# Nanobody edits against a DUF1904 domain-containing protein

An asparagine on one of the target's helices offers a side-chain amide that can both donate and accept hydrogen bonds. Near it lie an aspartate, a leucine and a histidine, along with the end of another helix and neighbouring loops. The target is a DUF1904 domain-containing protein from unclassified Gammaproteobacteria, and the binder is a 114-residue nanobody. All structures and binding outcomes here are computed predictions, not measurements.

Target sequence: MSKFIATIQQGHNADDLREHLAKGLQNIAIESFGKEAANSEVKWKVIPKSFAWTAGKPSRTSALICVVPEDLEFETRAKFMAQINDYWVGQTGANPNELLIFTLNNGY

Starting nanobody: QVQLVESGGGLVQAEGSLRLSCLVSGDIGNNYAMGWYRQAPGKQREFVARIFYNDETDYADSVRGRFTISKDNSKKTLYLQMGSLQPEDTAVYYCRLLYGDSYWGQGTQVTVSS

The predicted pose of the binder on its target:
């Protein structure tokens, strides 16, 4: 059961870094939600270039969907999302304006 | 425009040492990663070492313990200290920058004689 879904376009730097990124994302989840998050995994979806659009035209946008515990307080959720963003951007060199992060509750 | 220029390659005897440098020119921010790759004649380009924005490093198994990657953010320079060199380390070494896209240098030849 995946805790992260990472959708990236062909040629994205993250594609060369999958194992490394997955471990880092797992560590952030453990820090945020405890040892039960240790079984987090990342499901990777690689789509062709230009198959993502932003503001009505092709873009280089990637998306991270993170499944989080129910009933998180706003501050805990925001801190987790900020940590995910800073980690991903810092490790891949991605432009932060080309990364979308979503959190979903476990029941979705 | 971002450009990478490798230097420091050359001929060295087996068990010798060599230090490669990669200068990044152009305007880049602070959130980037860099790495070294190599390509021997007739072979595919392979990963050697990488360093992330937080100075975390990763190495190919074939070079772990012999090579050390480092960077100097103030000089926009990436280094590869290569020790205990063997003839199988002979290759063109390429610098890579992960900053938005990937950027590649034109390579520097390293030749290790027996």
């Amino acid at each position: 059961m995946s805790k992260f879904i990472a959708t990236i376009q062909q040629g994205h730097n993250a594609d060369d870094l999958r194992e490394h990124l997955a471990k880092g994302l797992q560590n952030i989840a453990i820090e945020s939600f405890g040892k039960e998050a240790a079984n987090s995994e990342v499901k990777w979806k690689v789509i062709p270039k230009s198959f993502a659009w932003t503001a009505g035209k092709p873009s280089r946008t990637s998306a991270l969907i993170c499944v989080v515990p129910e009933d998180l307080e706003f501050e805990t959720r925001a801190k987790f999302m900020a940590q995910i963003n800073d980690y991903w951007v810092g490790q891949t060199g991605a432009n932060p304006n080309e990364l979308l992060i979503f959190t979903l509750n476990n029941g979705y | 425009q971002v450009q990478l220029v490798e230097s420091g390659g050359g001929l060295v005897q087996a068990e010798g040492s060599l230090r490669l440098s990669c200068l990044v020119s152009g305007d880049i921010g602070n959130n980037y990663a860099m790495g070294w790759y190599r390509q021997a004649p007739g072979k595919q380009r392979e990963f050697v070492a990488r360093i992330f924005y937080n100075d975390e490093t990763d190495y190919a198994d074939s070079v772990r313990g012999r090579f050390t990657i480092s960077k100097d953010n103030s000089k926009k320079t990436l280094y590869l200290q290569m020790g205990s060199l063997q003839p199988e380390d002979t290759a063109v070494y390429y610098c890579r920058l992960l900053y938005g896209d990937s950027y590649w240098g034109q390579g520097t030849q390293v030749t290790v004689s027996s």

Numbering runs sequentially along each chain and follows no antibody scheme. In the starting model, the binder's CDR2 supplies mostly packing: R50, F52, Y53 and E56 together cover target L17, H20, G90 and Q91, and binder N54 hydrogen bonds to Q91. CDR3 is more polar. Its R96 and D101 form salt bridges with target D16 and R60 respectively, while its L98, G100 and S102 gather around the asparagine, target N13. Each step edits the baseline, meaning the best design so far, and is compared with it.

Step 1. Y53I and L98F together are predicted to strengthen binding, and both enter the baseline. In CDR2, I53 keeps the tyrosine's contact with target G90 and adds Q91, although binder F52 loses its own contact with Q91. In CDR3, F98 still lies against target N13 and now reaches L17, plausibly because the larger ring spans the gap to that nonpolar side chain. This step alone cannot divide the credit.

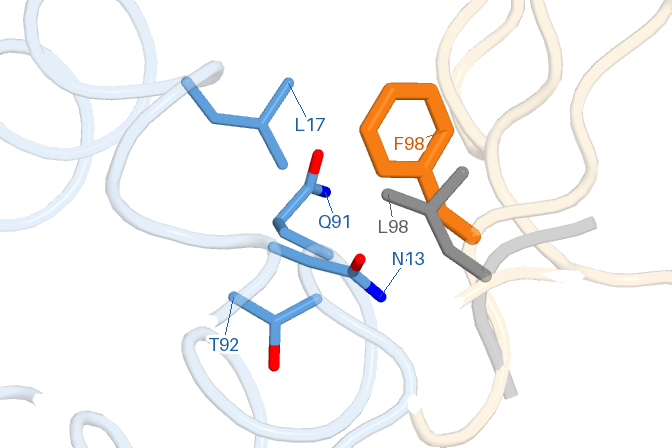
The L98F edit, with the old side chain in gray, the new one in orange and target N13, L17, Q91 and T92 in blue. Dashes in these pictures mark polar contacts in a single prediction; some don't hold up in repeat predictions, and the text doesn't count them.

Step 2. With N31T and R96T, the modelled interaction gets much weaker, and neither edit is kept. Binder N31 in CDR1 only grazes target G90, whereas R96 hydrogen bonds to target N13 and forms a salt bridge with D16. The variant has no reliable placement on the target. Threonine is short and uncharged, so losing the arginine is the likelier cause.

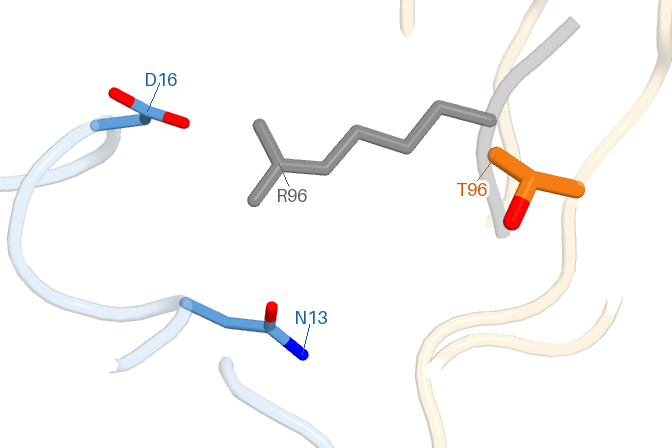
The R96T edit beside target N13 and D16.

Step 3. The pair R96V and S102G is computed to be strongly unfavorable and is dropped. Both original CDR3 residues hydrogen bond to target N13, and R96 also pairs with target D16. No dependable pose emerges, but neither valine nor glycine has a polar side chain to take over these roles, so either edit could contribute.

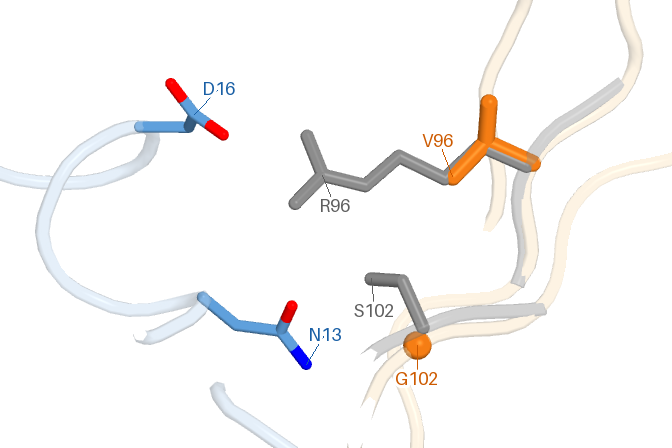
R96V and S102G near target N13 and D16, with the variant laid onto the earlier design's pose.

Step 4. A variant carrying A33L and D101E is predicted to bind far more weakly, leaving the baseline unchanged. Binder A33 in CDR1 sits just within reach of target Q91, and binder D101 pairs with target R60. The new contacts are uncertain. Leucine may crowd its surroundings, or the longer glutamate may put the same charge in a less useful place.

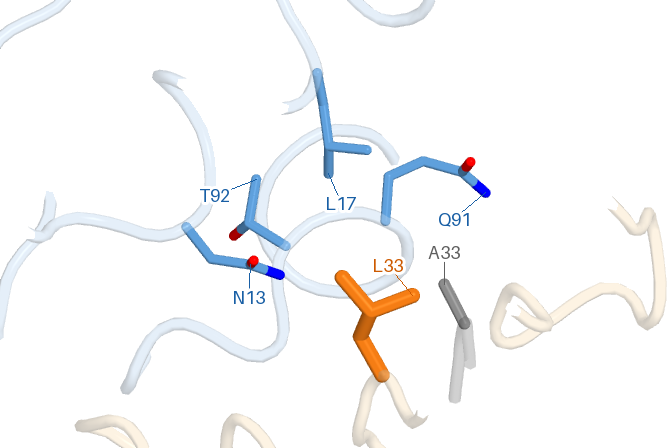
The A33L edit with target N13, L17, Q91 and T92.

Step 5. S102K alone is predicted to be very harmful and is discarded. The binder's serine hydrogen bonds to target N13, and with lysine there the complex cannot be modelled with confidence. Lysine can donate hydrogen bonds too, but its charged tip lies much farther from the backbone, probably a poor substitute for a hydroxyl working at short range.

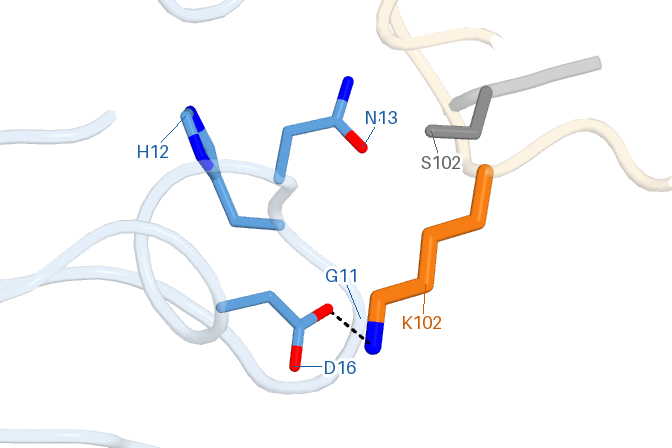
The S102K edit near target G11, H12, N13 and D16.

Step 6. F98T is predicted to weaken binding greatly, so F98 stays. The baseline ring rests against target N13 and L17, while the threonine variant finds no convincing pose. A small, partly polar side chain presumably leaves uncovered the surface that phenylalanine buries.

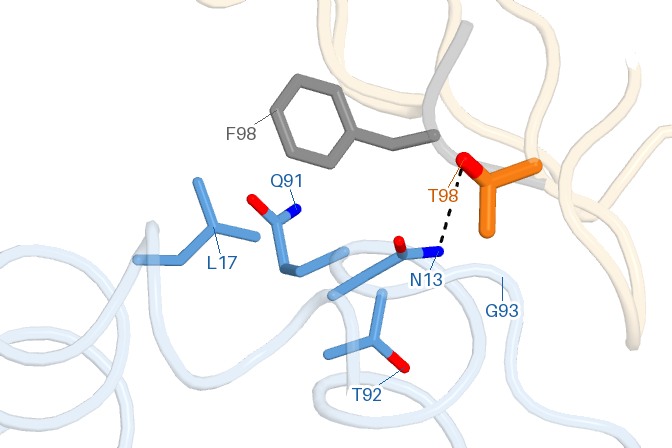
The F98T edit with target N13, L17, Q91, T92 and G93.

Step 7. F52Y with I53Y leaves the modelled interaction about the same, and the baseline is retained. Binder Y52 keeps target H20 and trades L17 for Q91. Binder Y53 touches target Q91 but gives up the isoleucine's contact with G90. The packing is redistributed, which could reflect either two neutral edits or a gain offset by a loss.

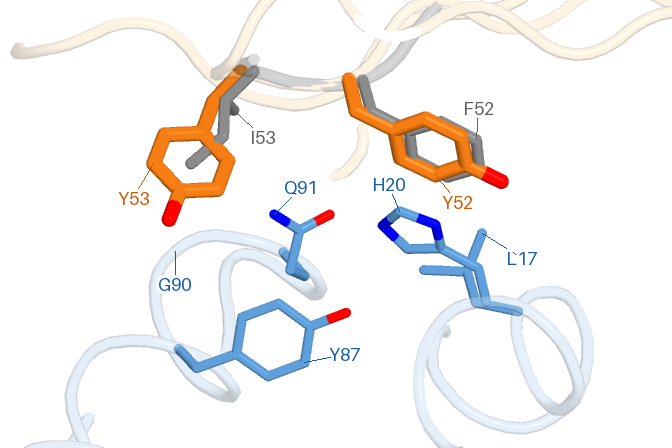
F52Y and I53Y against target L17, H20, Y87, G90 and Q91.

Step 8. A33M is computed to be highly unfavorable and is not carried forward. The binder's alanine only brushes target Q91, and methionine yields no trustworthy pose in which to look for a better contact. Its long side chain may need more room than this part of CDR1 offers, as may the leucine in step 4.

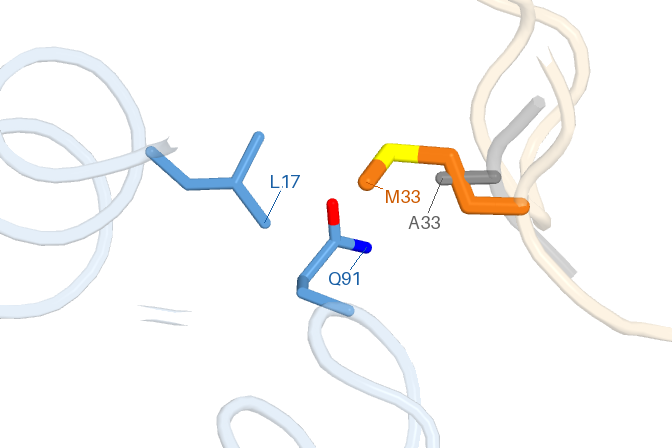
The A33M edit beside target L17 and Q91.

Step 9. Y32Q and G100T are together predicted to weaken binding sharply, and both are set aside. Binder Y32 makes only glancing contact with target G93. Binder G100 uses its backbone to hydrogen bond with target N13 and the backbone of G93. Threonine branches close to the main chain and might disturb that geometry, but without a reliable pose, losing the CDR1 ring remains an equally open explanation.

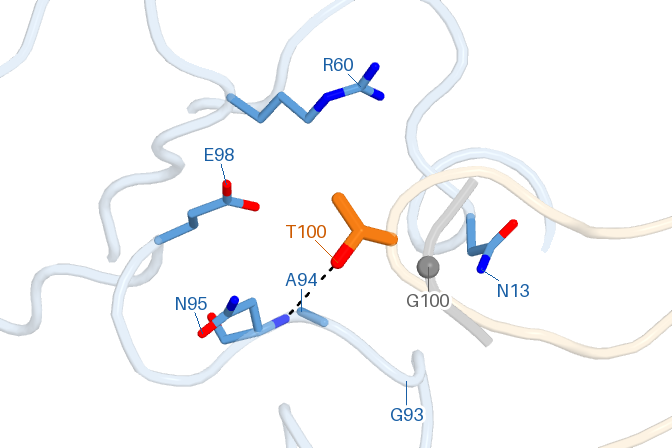
The G100T edit among target N13, R60, G93, A94, N95 and E98.

Step 10. After I53V and R96T, the design is predicted to bind much more weakly, and the baseline stands. Valine trims the binder side chain that meets target G90 and Q91, while threonine removes the charge facing target D16 and the group that bonds to N13. The resulting placement is uncertain. Every variant lacking R96 has fared badly, which implicates that loss, though always alongside another edit.

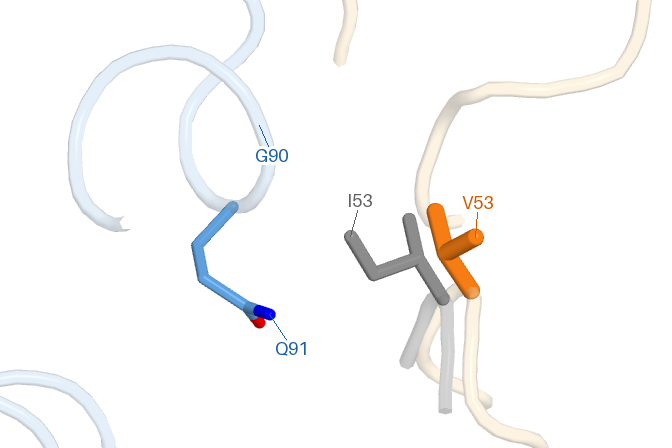
I53V near target G90 and Q91, with the variant superimposed on the earlier design's pose.

Step 11. F98L is predicted to be harmful, and the baseline keeps phenylalanine. This edit restores the starting leucine, which originally touched target N13 without reaching L17, and here gives no settled pose. Because binder I53 remains, the comparison shows that the ring has predicted value of its own, probably through its broader packing.

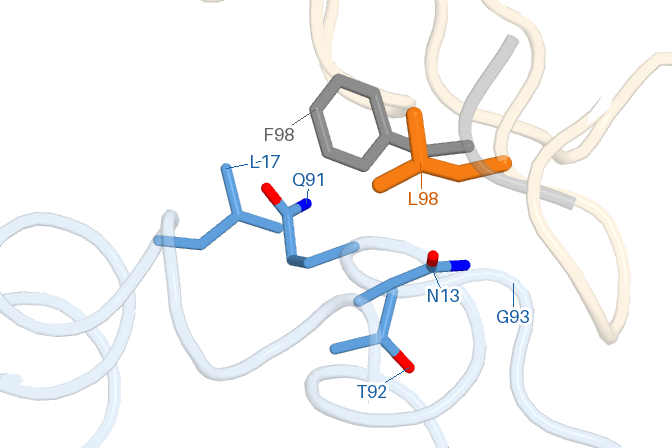
The F98L edit with target N13, L17, Q91, T92 and G93.

Step 12. Combining M34A with F52Y makes the modelled interaction far weaker, so the pair is dropped. Binder F52 lies against target L17 and H20, while binder M34 has no persistent target contact. The variant's contacts cannot be assigned. In nanobodies, the residue corresponding to M34 usually points into the core, so shrinking it could undermine the support for CDR1.

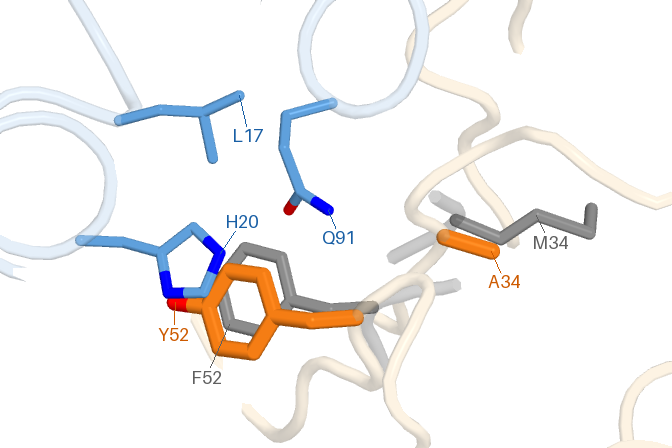
F52Y and M34A, shown with target L17, H20 and Q91.

Step 13. F52Y by itself is predicted to be helpful and joins the baseline. Tyrosine keeps an aromatic ring against target H20 but loses the contact with L17, and no new hydrogen bond appears, so the contacts do not explain the gain. The result does point to M34A as the damaging edit in step 12, and suggests that I53Y cancels a benefit in step 7.

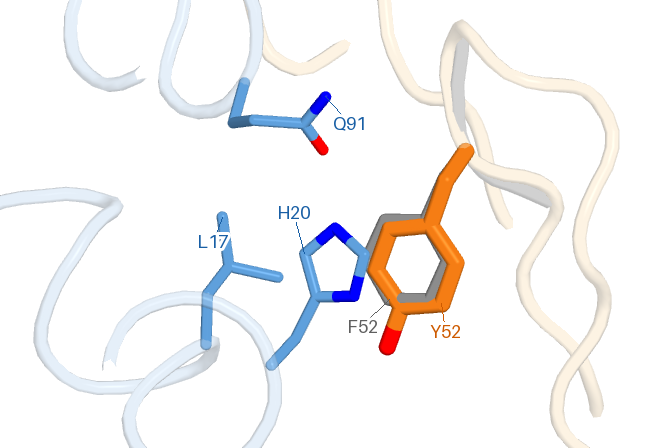
The F52Y edit beside target L17, H20 and Q91.

Step 14. With A33V, the nanobody is predicted to bind more tightly, and this becomes the baseline. Valine turns alanine's marginal touch on target Q91 into steady packing, although binder Y32 loses its contact with target G93. Compared with methionine and leucine, valine adds bulk close to the backbone. It seems to fill a shallow space that the longer side chains overrun.

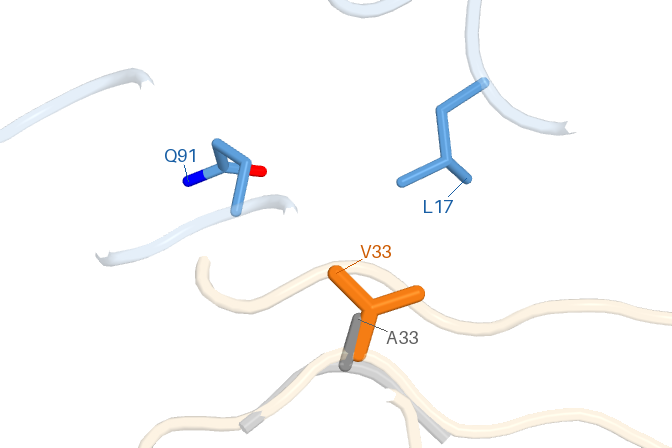
The A33V edit beside target L17 and Q91.

Step 15. F98S plus G100S is computed to be very unfavorable, and neither is adopted. The first edit removes the binder's ring from target N13 and L17, and the second alters a residue whose backbone bonds to target N13 and G93. No credible pose results. Steps 6 and 11 suggest that losing the ring could be enough, so little can be concluded about S100.

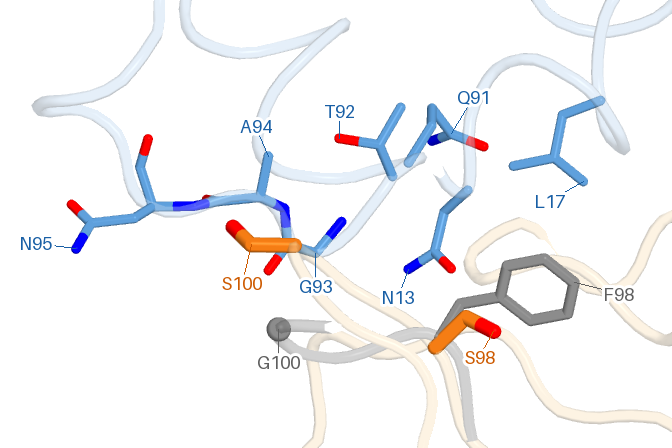
G100S and F98S laid onto the earlier design's pose, with target N13, L17, Q91, T92, G93, A94 and N95.

Step 16. With D55G and G100R, the modelled interaction gets stronger, and both pass into the baseline. Binder position 55 in CDR2 has no lasting target contact before or after. R100 preserves glycine's backbone hydrogen bonds to target N13 and G93, adds hydrogen bonds to the backbone of G93 and A94, and lies against N95. Arginine's long reach and donor-rich tip suit a loop with exposed carbonyls. That makes G100R the likelier source of the gain, though neither edit is tested alone.

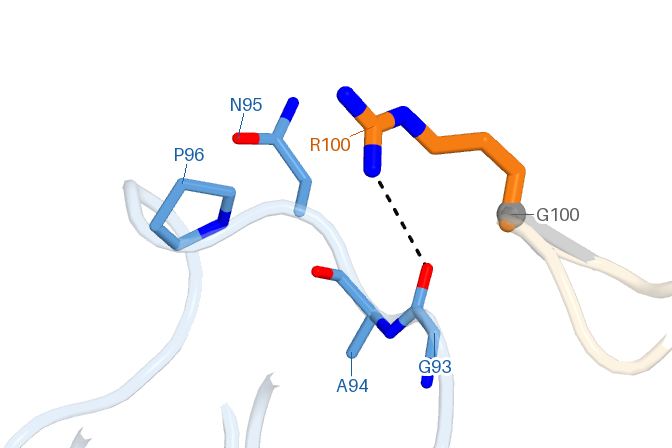
The G100R edit along target G93, A94, N95 and P96.

Step 17. I53Y is predicted to weaken binding severely, so isoleucine remains. Both side chains contact target G90 and Q91, and the local contacts therefore offer no explanation. Elsewhere, binder R100 loses its backbone hydrogen bond to target N13. The bulkier ring may shift how the nanobody sits, at a cost to CDR3, which would agree with the penalty inferred for step 7.

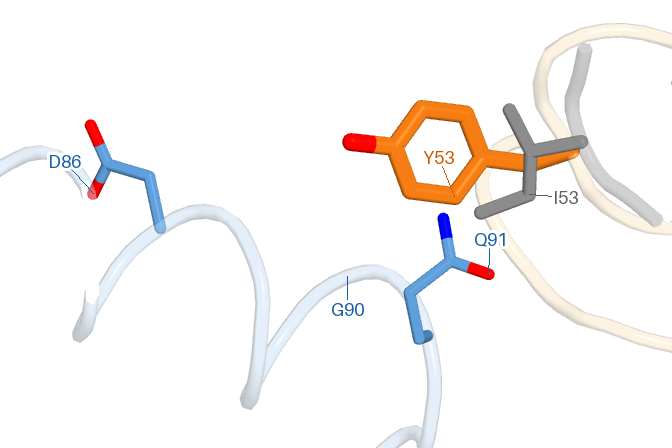
The I53Y edit near target D86, G90 and Q91.

Step 18. Y52L is predicted to be highly harmful and is not kept. The binder's leucine still touches target H20, so the loss is not explained by a missing partner. A flat aromatic ring may simply fit against histidine better than a branched aliphatic group does, consistent with both phenylalanine and tyrosine being accepted here.

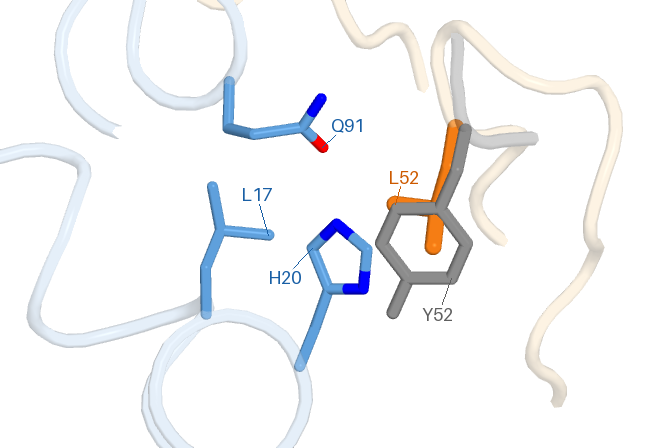
The Y52L edit beside target L17, H20 and Q91.

The best design overall is the baseline set in step 16. It carries A33V, F52Y, Y53I, D55G, L98F and G100R, and is predicted to bind far more tightly than the starting nanobody, with a confidently modelled interface.

Final nanobody: QVQLVESGGGLVQAEGSLRLSCLVSGDIGNNYVMGWYRQAPGKQREFVARIYINGETDYADSVRGRFTISKDNSKKTLYLQMGSLQPEDTAVYYCRLFYRDSYWGQGTQVTVSS

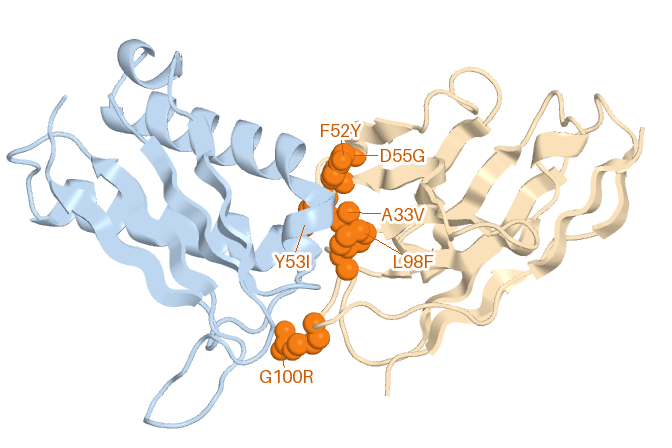
The whole final complex, with the target in pale blue, the binder in pale orange and the side chains that differ from the start as orange spheres.

Against this target, the predictions favor a CDR3 that combines polar contacts with an aromatic ring. Binder F98 covers target N13 and L17, R96 pairs with target D16, and both R96 and the small hydroxyl of S102 hydrogen bond to N13. Binder D101 supplies a negative charge opposite target R60. At binder position 100, arginine keeps the backbone bonds while reaching the target loop from G93 to N95. The evidence for positions 96, 100 and 101 comes only from paired edits and is correspondingly less certain.

In the other loops, the predictions favor closely matched shapes: an aromatic ring, preferably tyrosine, at binder position 52 against target H20, isoleucine at 53 against target G90 and Q91, and a compact valine at 33 against Q91. Binder R50 also rests on target L17 but is never varied. The changes they argue against are long side chains at 33, leucine at 52, tyrosine at 53, smaller residues at 98, lysine at 102 and, by inference, loss of R96 or of the supporting M34.